# Design review: a nanobody against an integrase DNA-binding domain-containing protein

The target was an integrase DNA-binding domain-containing protein from Methylobacterium oxalidis.

Target sequence, possibly a single domain of the protein: MAQRPHPFVIDIKPAWHTPGRYTYSVGRIGKPKSYSAQTFATFSEARLAAQAELNELITAWERDSA

Starting nanobody (VHH), numbered sequentially along the chain: QVQLQESGGGLVQPGGSLRLSCAASGFTFSNSIMRWYRQAPGEEREFVAFIGVNGGYTNYADSVKGRFTISRDNGKNTLYLQMNSLKPEDTAVYFCVATDYDGSVSWGQGTQVTVSS

The predicted pose of the binder on its target:
């Protein structure tokens, strides 16, 4: 089995109803994304949370692919 | 077929505790990210807690940090939420949610938690 990039994407954006805060979404390419209901004070905090979820999805995906 | 069944909700006084359970079947539970969400009447669904596939990573909404603890037992295919120091604002239907690596998201039916004098 060839080593391939994972099929997940993350997105960080300003939270619409909470000015000055950020939210994230994580999804699989070709599937609808869902946005986090959680907001963060900074872009960096949102990105770290998104990365943590991404890492969990990659772990499960690699486990099933092995 | 994927099934998620929450239990353990009920009526409790402020300051009390409840432990919610979510029994999972029809999929490989240990490969799923698990979350709790809650929804009060007339409000949007709110994130409560997140737990990674092995149980080592957890994250909480600010409103519940220090009071709620998410955990999982992959041997029993069960997700838990220990809720301590409950407040009236915790009143909601609580939902167990599974996210599989294939992008599928599955929701439980919900269990009512009511915190009132």
């Amino acid at each position: 089995m060839a080593q391939r990039p994972h099929p997940f994407v993350i997105d960080i954006k300003p939270a619409w109803h909470t000015p000055g805060r950020y939210t994230y979404s994580v999804g699989r390419i070709g599937k609808p994304k869902s946005y986090s209901a959680q907001t963060f004070a900074t872009f960096s905090e949102a990105r770290l949370a998104a990365q943590a979820e991404l890492n969990e999805l990659i772990t499960a995906w690699e486990r099933d692919s092995a | 077929q994927v099934q998620l069944q929450e239990s353990g909700g009920g009526l409790v006084q402020p300051g009390g505790s409840l432990r919610l359970s979510c029994a999972a079947s029809g999929f490989t539970f240990s490969n799923s990210i698990m979350r709790w969400y809650r929804q009060a009447p007339g409000e949007e669904r709110e994130f409560v807690a997140f737990i990674g596939v092995n149980g080592g990573y957890t994250n909480y909404a600010d409103s519940v940090k220090g009071r709620f603890t998410i955990s999982r037992d992959n041997g029993k295919n069960t997700l838990y939420l220990q809720m301590n120091s409950l407040k009236p604002e915790d009143t909601a239907v609580y939902f167990c949610v599974a996210t599989d690596y294939d992008g599928s998201v599955s929701w439980g039916q919900g269990t009512q938690v009511t915190v009132s004098s």

All structures and outcomes here were predicted computationally, and none was tested by experiment.

## Trial 1: N54Y and T99I

In the starting binder, N54 in CDR2 hydrogen-bonded to target R63, and T99 in CDR3 only grazed target L57. With N54Y and T99I, the interaction was predicted to be strongly disfavoured. No reliable binding pose emerged, so contacts could not show which substitution was responsible. The starting design remained the template, the best design so far.

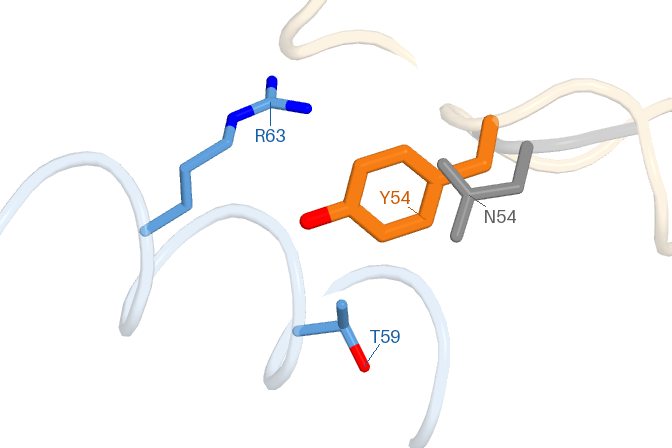
Binder N54Y near target T59 and R63, with the old side chain in gray, the new one in orange and target residues in blue. Throughout, dashed lines are the polar contacts of just the one model drawn; a bond that most other predictions lack is treated as absent in the text.

## Trial 2: N31H

Binder N31, in CDR1, hydrogen-bonded to target R63. On this prediction, N31H would make binding much weaker. The variant could not be placed on the target with confidence. The larger imidazole ring may have been unable to reproduce the fit of the small amide, and the template kept N31.

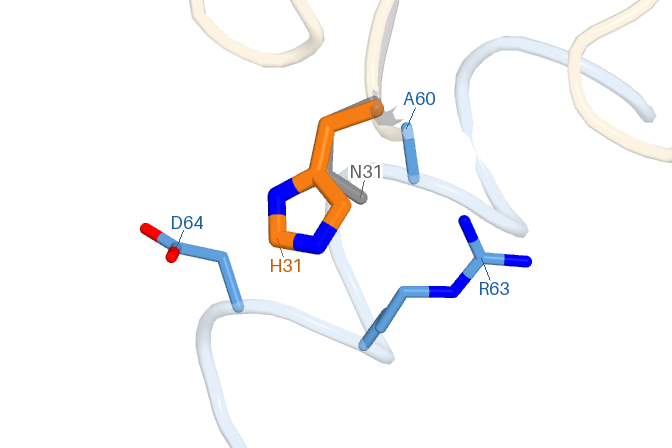
Binder N31H, laid onto the template's pose, beside target A60, R63 and D64.

## Trial 3: I33V and D100G

Binder I33 in CDR1 rested against target helix residues E53, E56 and L57, while binder D100 in CDR3 brushed that same leucine. With I33V and D100G, predicted affinity improved over the template.

V33 packed against target L57 alone, and G100 stayed marginal. Binder N31 gained contact with target A60, while binder F50 lost target E56 and binder N54 lost its bond to target R63. Removing a carboxylate near an acidic helix may have helped, as may trimming bulk, but the effects were not separated. Both substitutions were carried forward.

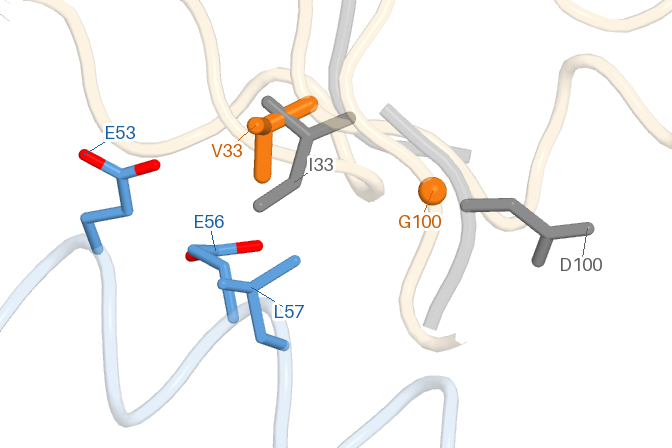
Binder I33V and D100G with target E53, E56 and L57.

## Trial 4: V53L and G103L

Binder V53 in CDR2 made a backbone hydrogen bond to target E56, and binder G103 in CDR3 scarcely reached target R28 and K31. Given V53L and G103L, modelled binding rose.

L53 kept the backbone bond and lay against target E56, T59 and A60. L103 settled onto target F8, V26, G27 and R28. Each leucine plausibly buried nonpolar surface that the smaller residue had left open. Both entered the template.

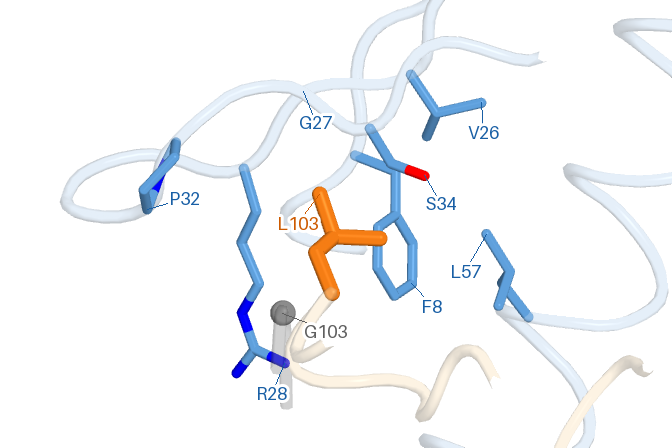
Binder G103L among target F8, V26, G27, R28, P32, S34 and L57.

## Trial 5: R35L and L103V

Binder R35 in CDR1 formed a salt bridge with target E53 and a hydrogen bond to target Y24. Binder L103 covered target F8, V26, G27 and R28. R35L with L103V was predicted to render the binder far less potent at binding than the template.

No dependable pose was found. Leucine cannot replace arginine's polar interactions, and valine has a shorter reach than leucine, so either change could have done the damage. Neither was kept.

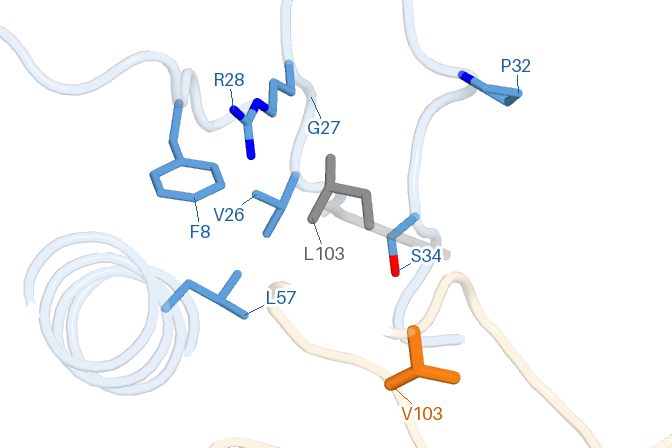
Binder L103V, laid onto the template's pose, with target F8, V26, G27, R28, P32, S34 and L57.

## Trial 6: Y101D

Binder Y101 in CDR3 lay against target A60, W61 and D64, hydrogen-bonded to that aspartate, and bonded through its backbone to target R28. With Y101D made, the binder was expected to bind better.

D101 retained the packing and the backbone bond, although it placed a negative charge close to target D64. Binder N31 gained a hydrogen bond to the backbone of target A60 and packing against target R63. The smaller residue may have let CDR1 seat more closely, outweighing the repulsion. D101 joined the template.

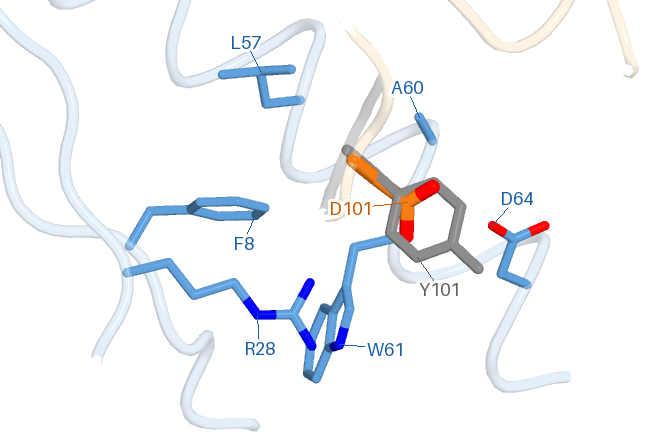
Binder Y101D with target F8, R28, L57, A60, W61 and D64.

## Trial 7: N54D and D102E

Binder N54 by now only skimmed target R63, and binder D102 in CDR3 sat at the fringe of target R28 and K31. Under N54D and D102E, the predicted interaction was essentially unaffected.

D54 formed a salt bridge with target R63, and E102 did so with target R28 and K31. Binder L103 picked up target S34, while binder V33 lost target L57. Salt bridges at a surface often barely repay the cost of shedding water, which might explain the tie. The template was unchanged.

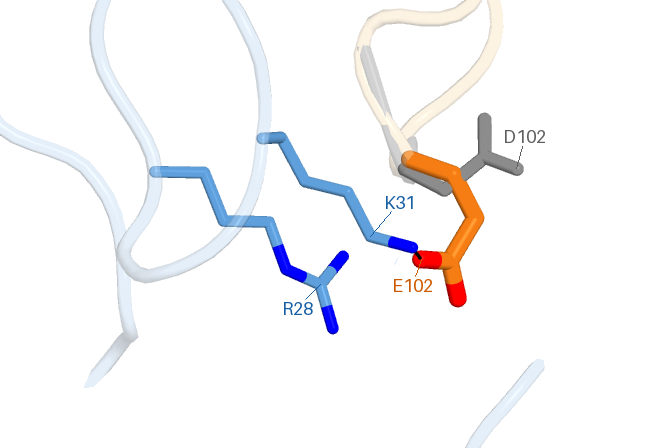
Binder D102E beside target R28 and K31.

## Trial 8: N54W

Binder N54, in glancing contact with target R63, was next replaced alone. On this prediction, N54W would make binding much weaker.

The tryptophan packed against target R63, but binder N31 lost its bond to the backbone of target A60. A bulky ring here may have disturbed neighbouring CDR1, a reading consistent with both the tyrosine in trial 1 and the tolerated aspartate in trial 7. N54 stayed.

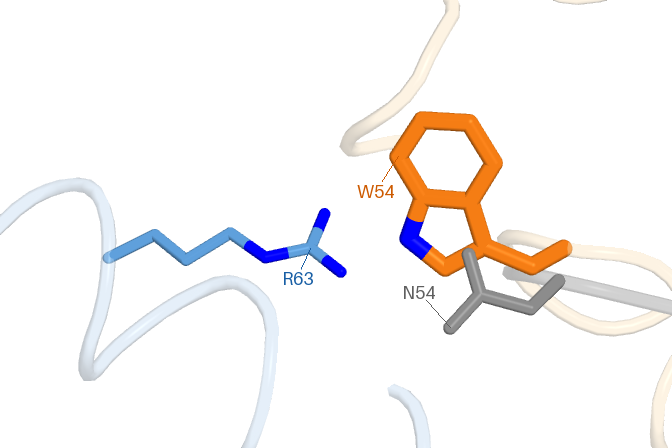
Binder N54W beside target R63.

## Trial 9: L53N

Binder L53 lay across target E56, T59 and A60, with a backbone bond to the glutamate. With L53N, computed affinity diminished sharply versus the template.

N53 held on to target E56 and added a hydrogen bond to its backbone, but no longer covered target T59 and A60. Binder D101 gained a bond to the backbone of target W61, whereas binder N31 lost its bond to target A60 and binder V33 left target L57. The new hydrogen bonds apparently could not replace leucine's nonpolar packing. L53 was retained.

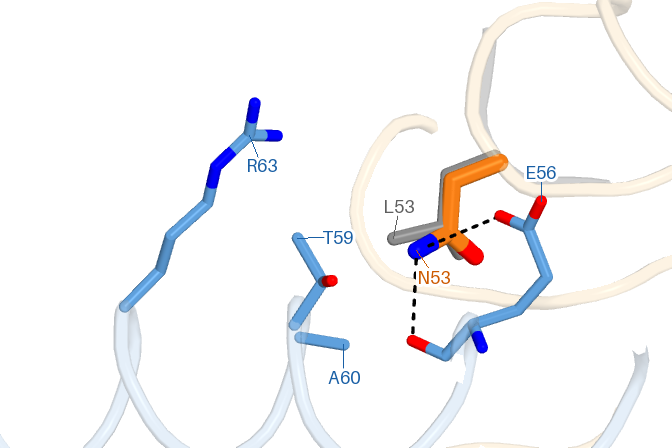
Binder L53N with target E56, T59, A60 and R63.

## Trial 10: S30Y and D101G

Binder S30 in CDR1 made a backbone hydrogen bond to target R63. Binder D101 made one to target R28 and packed against target A60, W61 and D64. Given S30Y and D101G, predicted binding dropped.

Y30 leaned on target R63 without the hydrogen bond, and G101 kept only faint contacts, although binder L103 reached target L57. Losing either backbone bond, or the side chain at 101, could have accounted for the drop. Both substitutions were set aside.

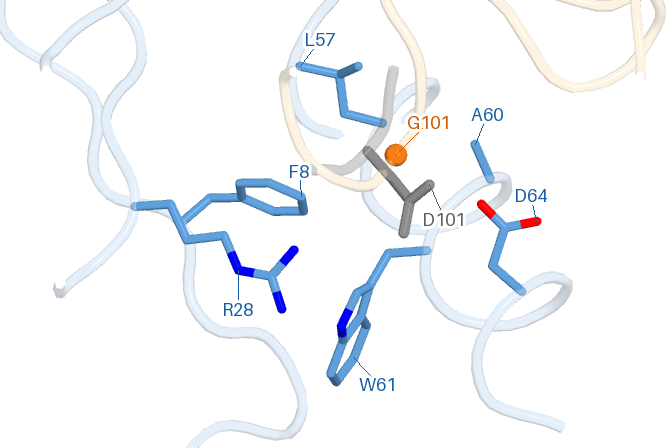
Binder D101G with target F8, R28, L57, A60, W61 and D64.

## Trial 11: N59H

Binder N59 in CDR2 made only light contact with target Q38, F40 and A49. In the prediction, N59H rendered the binder far less potent at binding than the template.

H59 packed against target F40, but binder Y60 lost its backbone bond to target Q38, and binder D101 lost its packing on target D64. Accommodating the ring may have shifted the binder enough to affect distant contacts. The template kept N59.

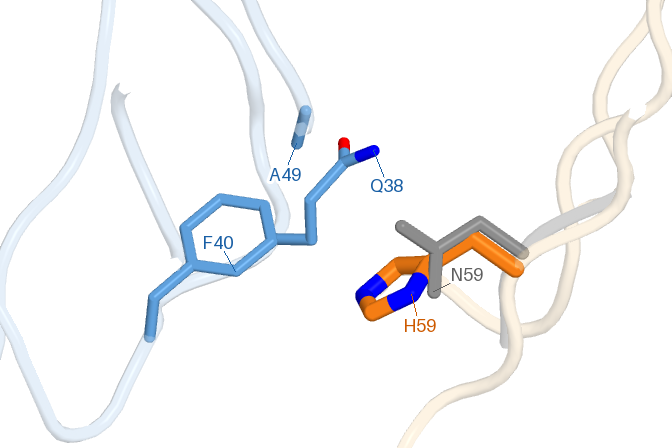
Binder N59H with target Q38, F40 and A49.

## Trial 12: S30Q, N59L and L103Y

Binder S30 bonded through its backbone to target R63, binder N59 bordered target Q38, F40 and A49, and binder L103 occupied the patch around target F8 and V26. With S30Q, N59L and L103Y made, the binder was expected to bind far worse.

The pose was too uncertain to read. Tyrosine might have been too large for the leucine's site, but no substitution could be singled out, and none was carried forward.

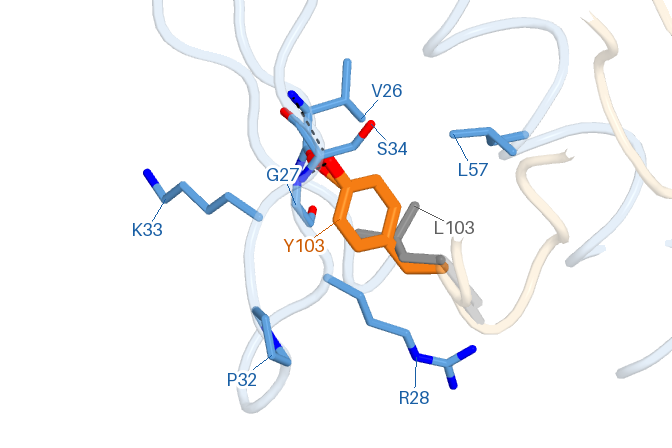
Binder L103Y with target V26, G27, R28, P32, K33, S34 and L57.

## Trial 13: G56R, D102E and V105S

Binder G56 in CDR2 and V105 in CDR3 had no consistent contact with the target, and binder D102 just reached target R28 and K31. Under G56R, D102E and V105S, the interaction was predicted to be favoured.

E102 packed against target K31 and formed a salt bridge with it, while R56 and S105 still lacked stable contacts. Binder L103 extended to target S34 and L57, but binder V33 lost target L57 and binder Y60 lost its bond to target Q38. Glutamate's longer reach may have helped, yet D102E was also part of the tie in trial 7, so the contacts did not fully explain the gain. All three entered the template.

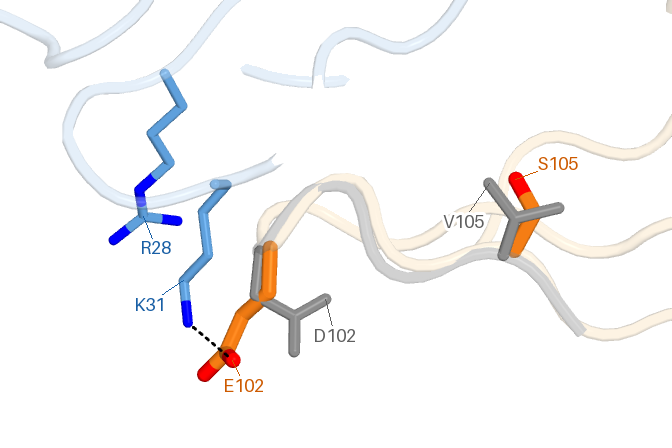
Binder D102E and V105S with target R28 and K31.

## Trial 14: F50Y and D101T

Binder F50 in CDR2 rested on target E53. Binder D101 now had a salt bridge to target R28 in addition to its earlier contacts. On this prediction, F50Y with D101T would make binding weaker.

Y50 still met target E53. T101 kept the backbone bond, packed against target F8, A60 and W61, and hydrogen-bonded to target D64. However, the salt bridge disappeared, as did the bond from binder N31 to target A60. Those losses may have outweighed the relief of charge repulsion, though a cost from F50Y could not be excluded. Neither was adopted.

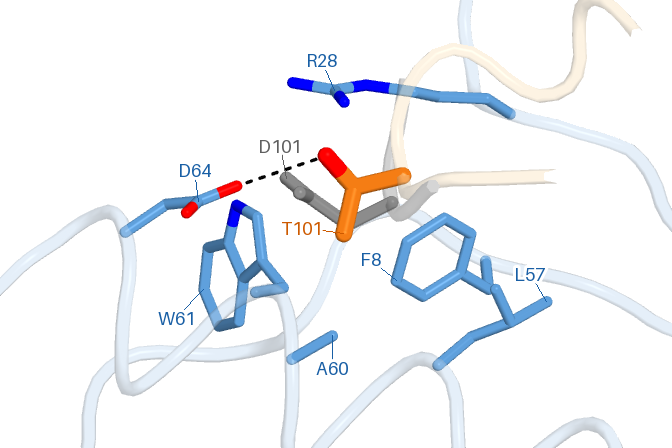
Binder D101T with target F8, R28, L57, A60, W61 and D64.

## Trial 15: N59H

In the current template, binder N59 hydrogen-bonded to target Q38. With N59H in this background, modelled affinity diminished.

H59 preserved that bond and also packed against target Q38, so the contacts offered no explanation. Histidine had now fared poorly in two backgrounds, less severely in this one, and N59 remained.

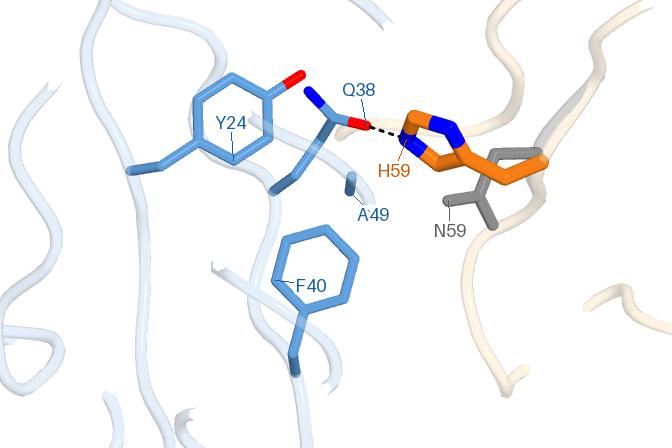
Binder N59H with target Y24, Q38, F40 and A49.

## Trial 16: N31W, L53F and Y57F

Binder N31 hydrogen-bonded to target R63, D64 and the backbone of A60. Binder L53 covered target E56, T59 and A60, and binder Y57 in CDR2 rested on target A52. Given N31W, L53F and Y57F, predicted binding dropped steeply.

No trustworthy pose resulted. Larger rings at 31 and 53 could have crowded the target helix, but their effects were not separated from each other or from Y57F. The template stood.

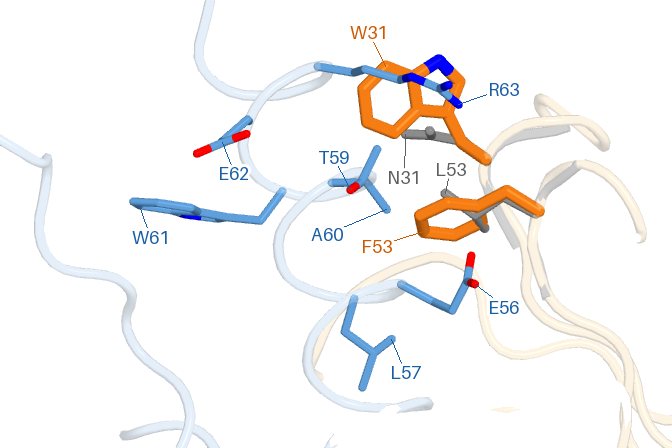
Binder L53F and N31W, laid onto the template's pose, with target E56, L57, T59, A60, W61, E62 and R63.

## Trial 17: L103G

Binder L103 nestled among target F8, V26, G27, R28, S34 and L57. L103G was predicted to leave the binder far less potent at binding than the template.

G103 merely brushed target F8, R28 and P32. Binder D101 and E102 lost their respective salt bridges to target R28 and K31, although binder V33 regained target L57. This reversion isolated the leucine's value, suggesting that it both filled a largely nonpolar patch and positioned its charged neighbours. L103 was kept.

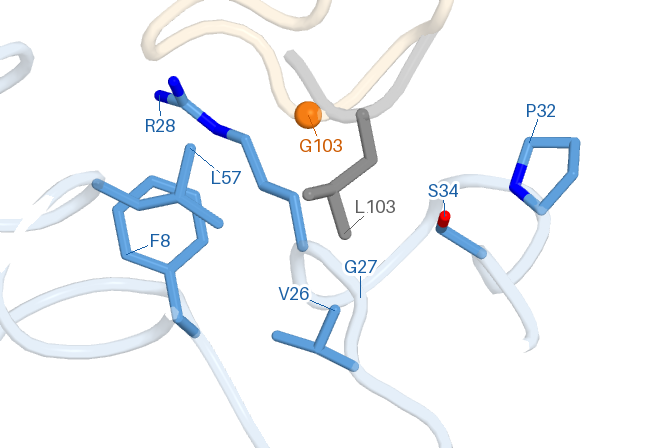
Binder L103G with target F8, V26, G27, R28, P32, S34 and L57.

## Trial 18: N31R and D101R

Binder N31 bonded to target A60, R63 and D64, while binder D101 paired with target R28 and sat near the like charge of target D64. With N31R and D101R made, the binder was expected to bind far worse.

Both arginines formed salt bridges with target D64, but residue 101 gave up its bonds to target R28. Binder S30 also lost its bond to target R63, and binder L103 lost target S34. The long, positive side chains probably displaced better-fitting contacts in a region already flanked by target arginines. Neither was retained.

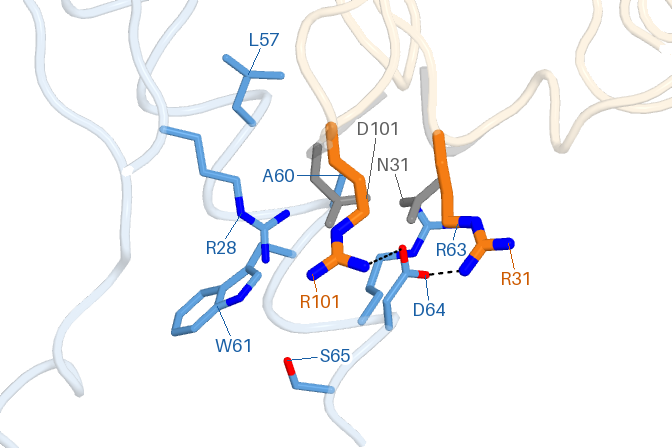
Binder D101R and N31R with target R28, L57, A60, W61, R63, D64 and S65.

## Trial 19: N31G, L53F and D101Y

Binder N31, L53 and D101 all packed around target A60, with hydrogen bonds that included target R63, E56 and R28 respectively. Under N31G, L53F and D101Y, the predicted interaction was strongly disfavoured.

The complex could not be modelled reliably. Glycine removed the amide at 31, phenylalanine added bulk at 53, and tyrosine reversed the substitution from trial 6, so any of them might have contributed. The template was unchanged.

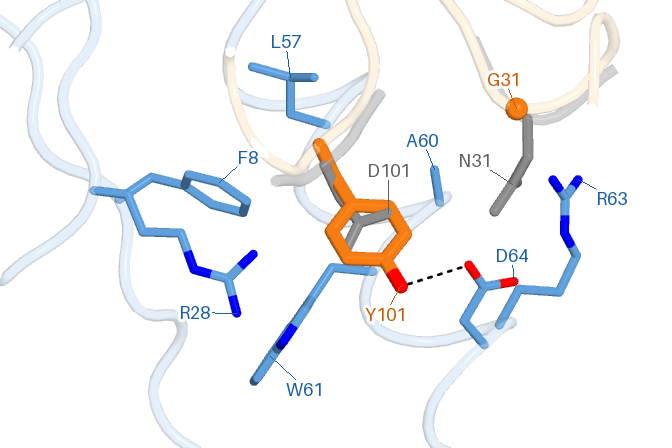
Binder D101Y and N31G with target F8, R28, L57, A60, W61, R63 and D64.

## The final design

The best design overall was the template from trial 13, predicted to bind far better than the start and modelled with a confident interface. It carried I33V, V53L, G56R, D100G, Y101D, D102E, G103L and V105S.

Final sequence: QVQLQESGGGLVQPGGSLRLSCAASGFTFSNSVMRWYRQAPGEEREFVAFIGLNGRYTNYADSVKGRFTISRDNGKNTLYLQMNSLKPEDTAVYFCVATGDELSSSWGQGTQVTVSS

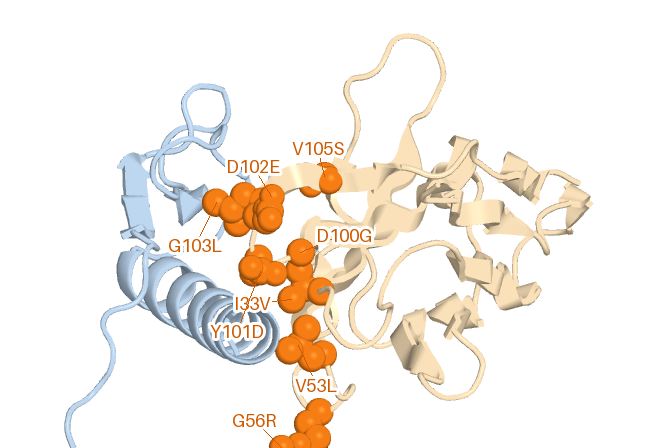
The whole final complex, with the target in pale blue, the binder in pale orange and side chains that differ from the start as orange spheres.

## What this target wants from a binder

The predictions favoured leucine at binder positions 53 and 103, the first against target helix residues E56, T59 and A60, the second in the patch around target F8, V26 and L57. Replacing either alone, by asparagine and glycine respectively, was very costly. They also favoured compact polar residues near the end of that helix: binder N31 for hydrogen bonds to target A60, R63 and D64, and binder D101 facing target R28. Binder E102 suited target K31, though its benefit was never isolated.

In the final model, further support came from binder S30 on target R63, binder V33 on target E56, binder R35 and F50 on target E53, and binder Y57 on target A52. Binder Y37, F47 and N59 held the target loop from S36 to Q38, and binder D62 paired with target R21. Most of these positions were never varied alone.

The predictions argued against histidine at binder 31 or 59 and tryptophan at 54. Less directly, from combined substitutions, they argued against aromatic residues at 53 or 103, arginines at 31 and 101, and the loss of R35. An added salt bridge or hydrogen bond was no assurance of better predicted binding, and the favoured designs were those that combined close-fitting aliphatic packing with an undisturbed polar network beside it.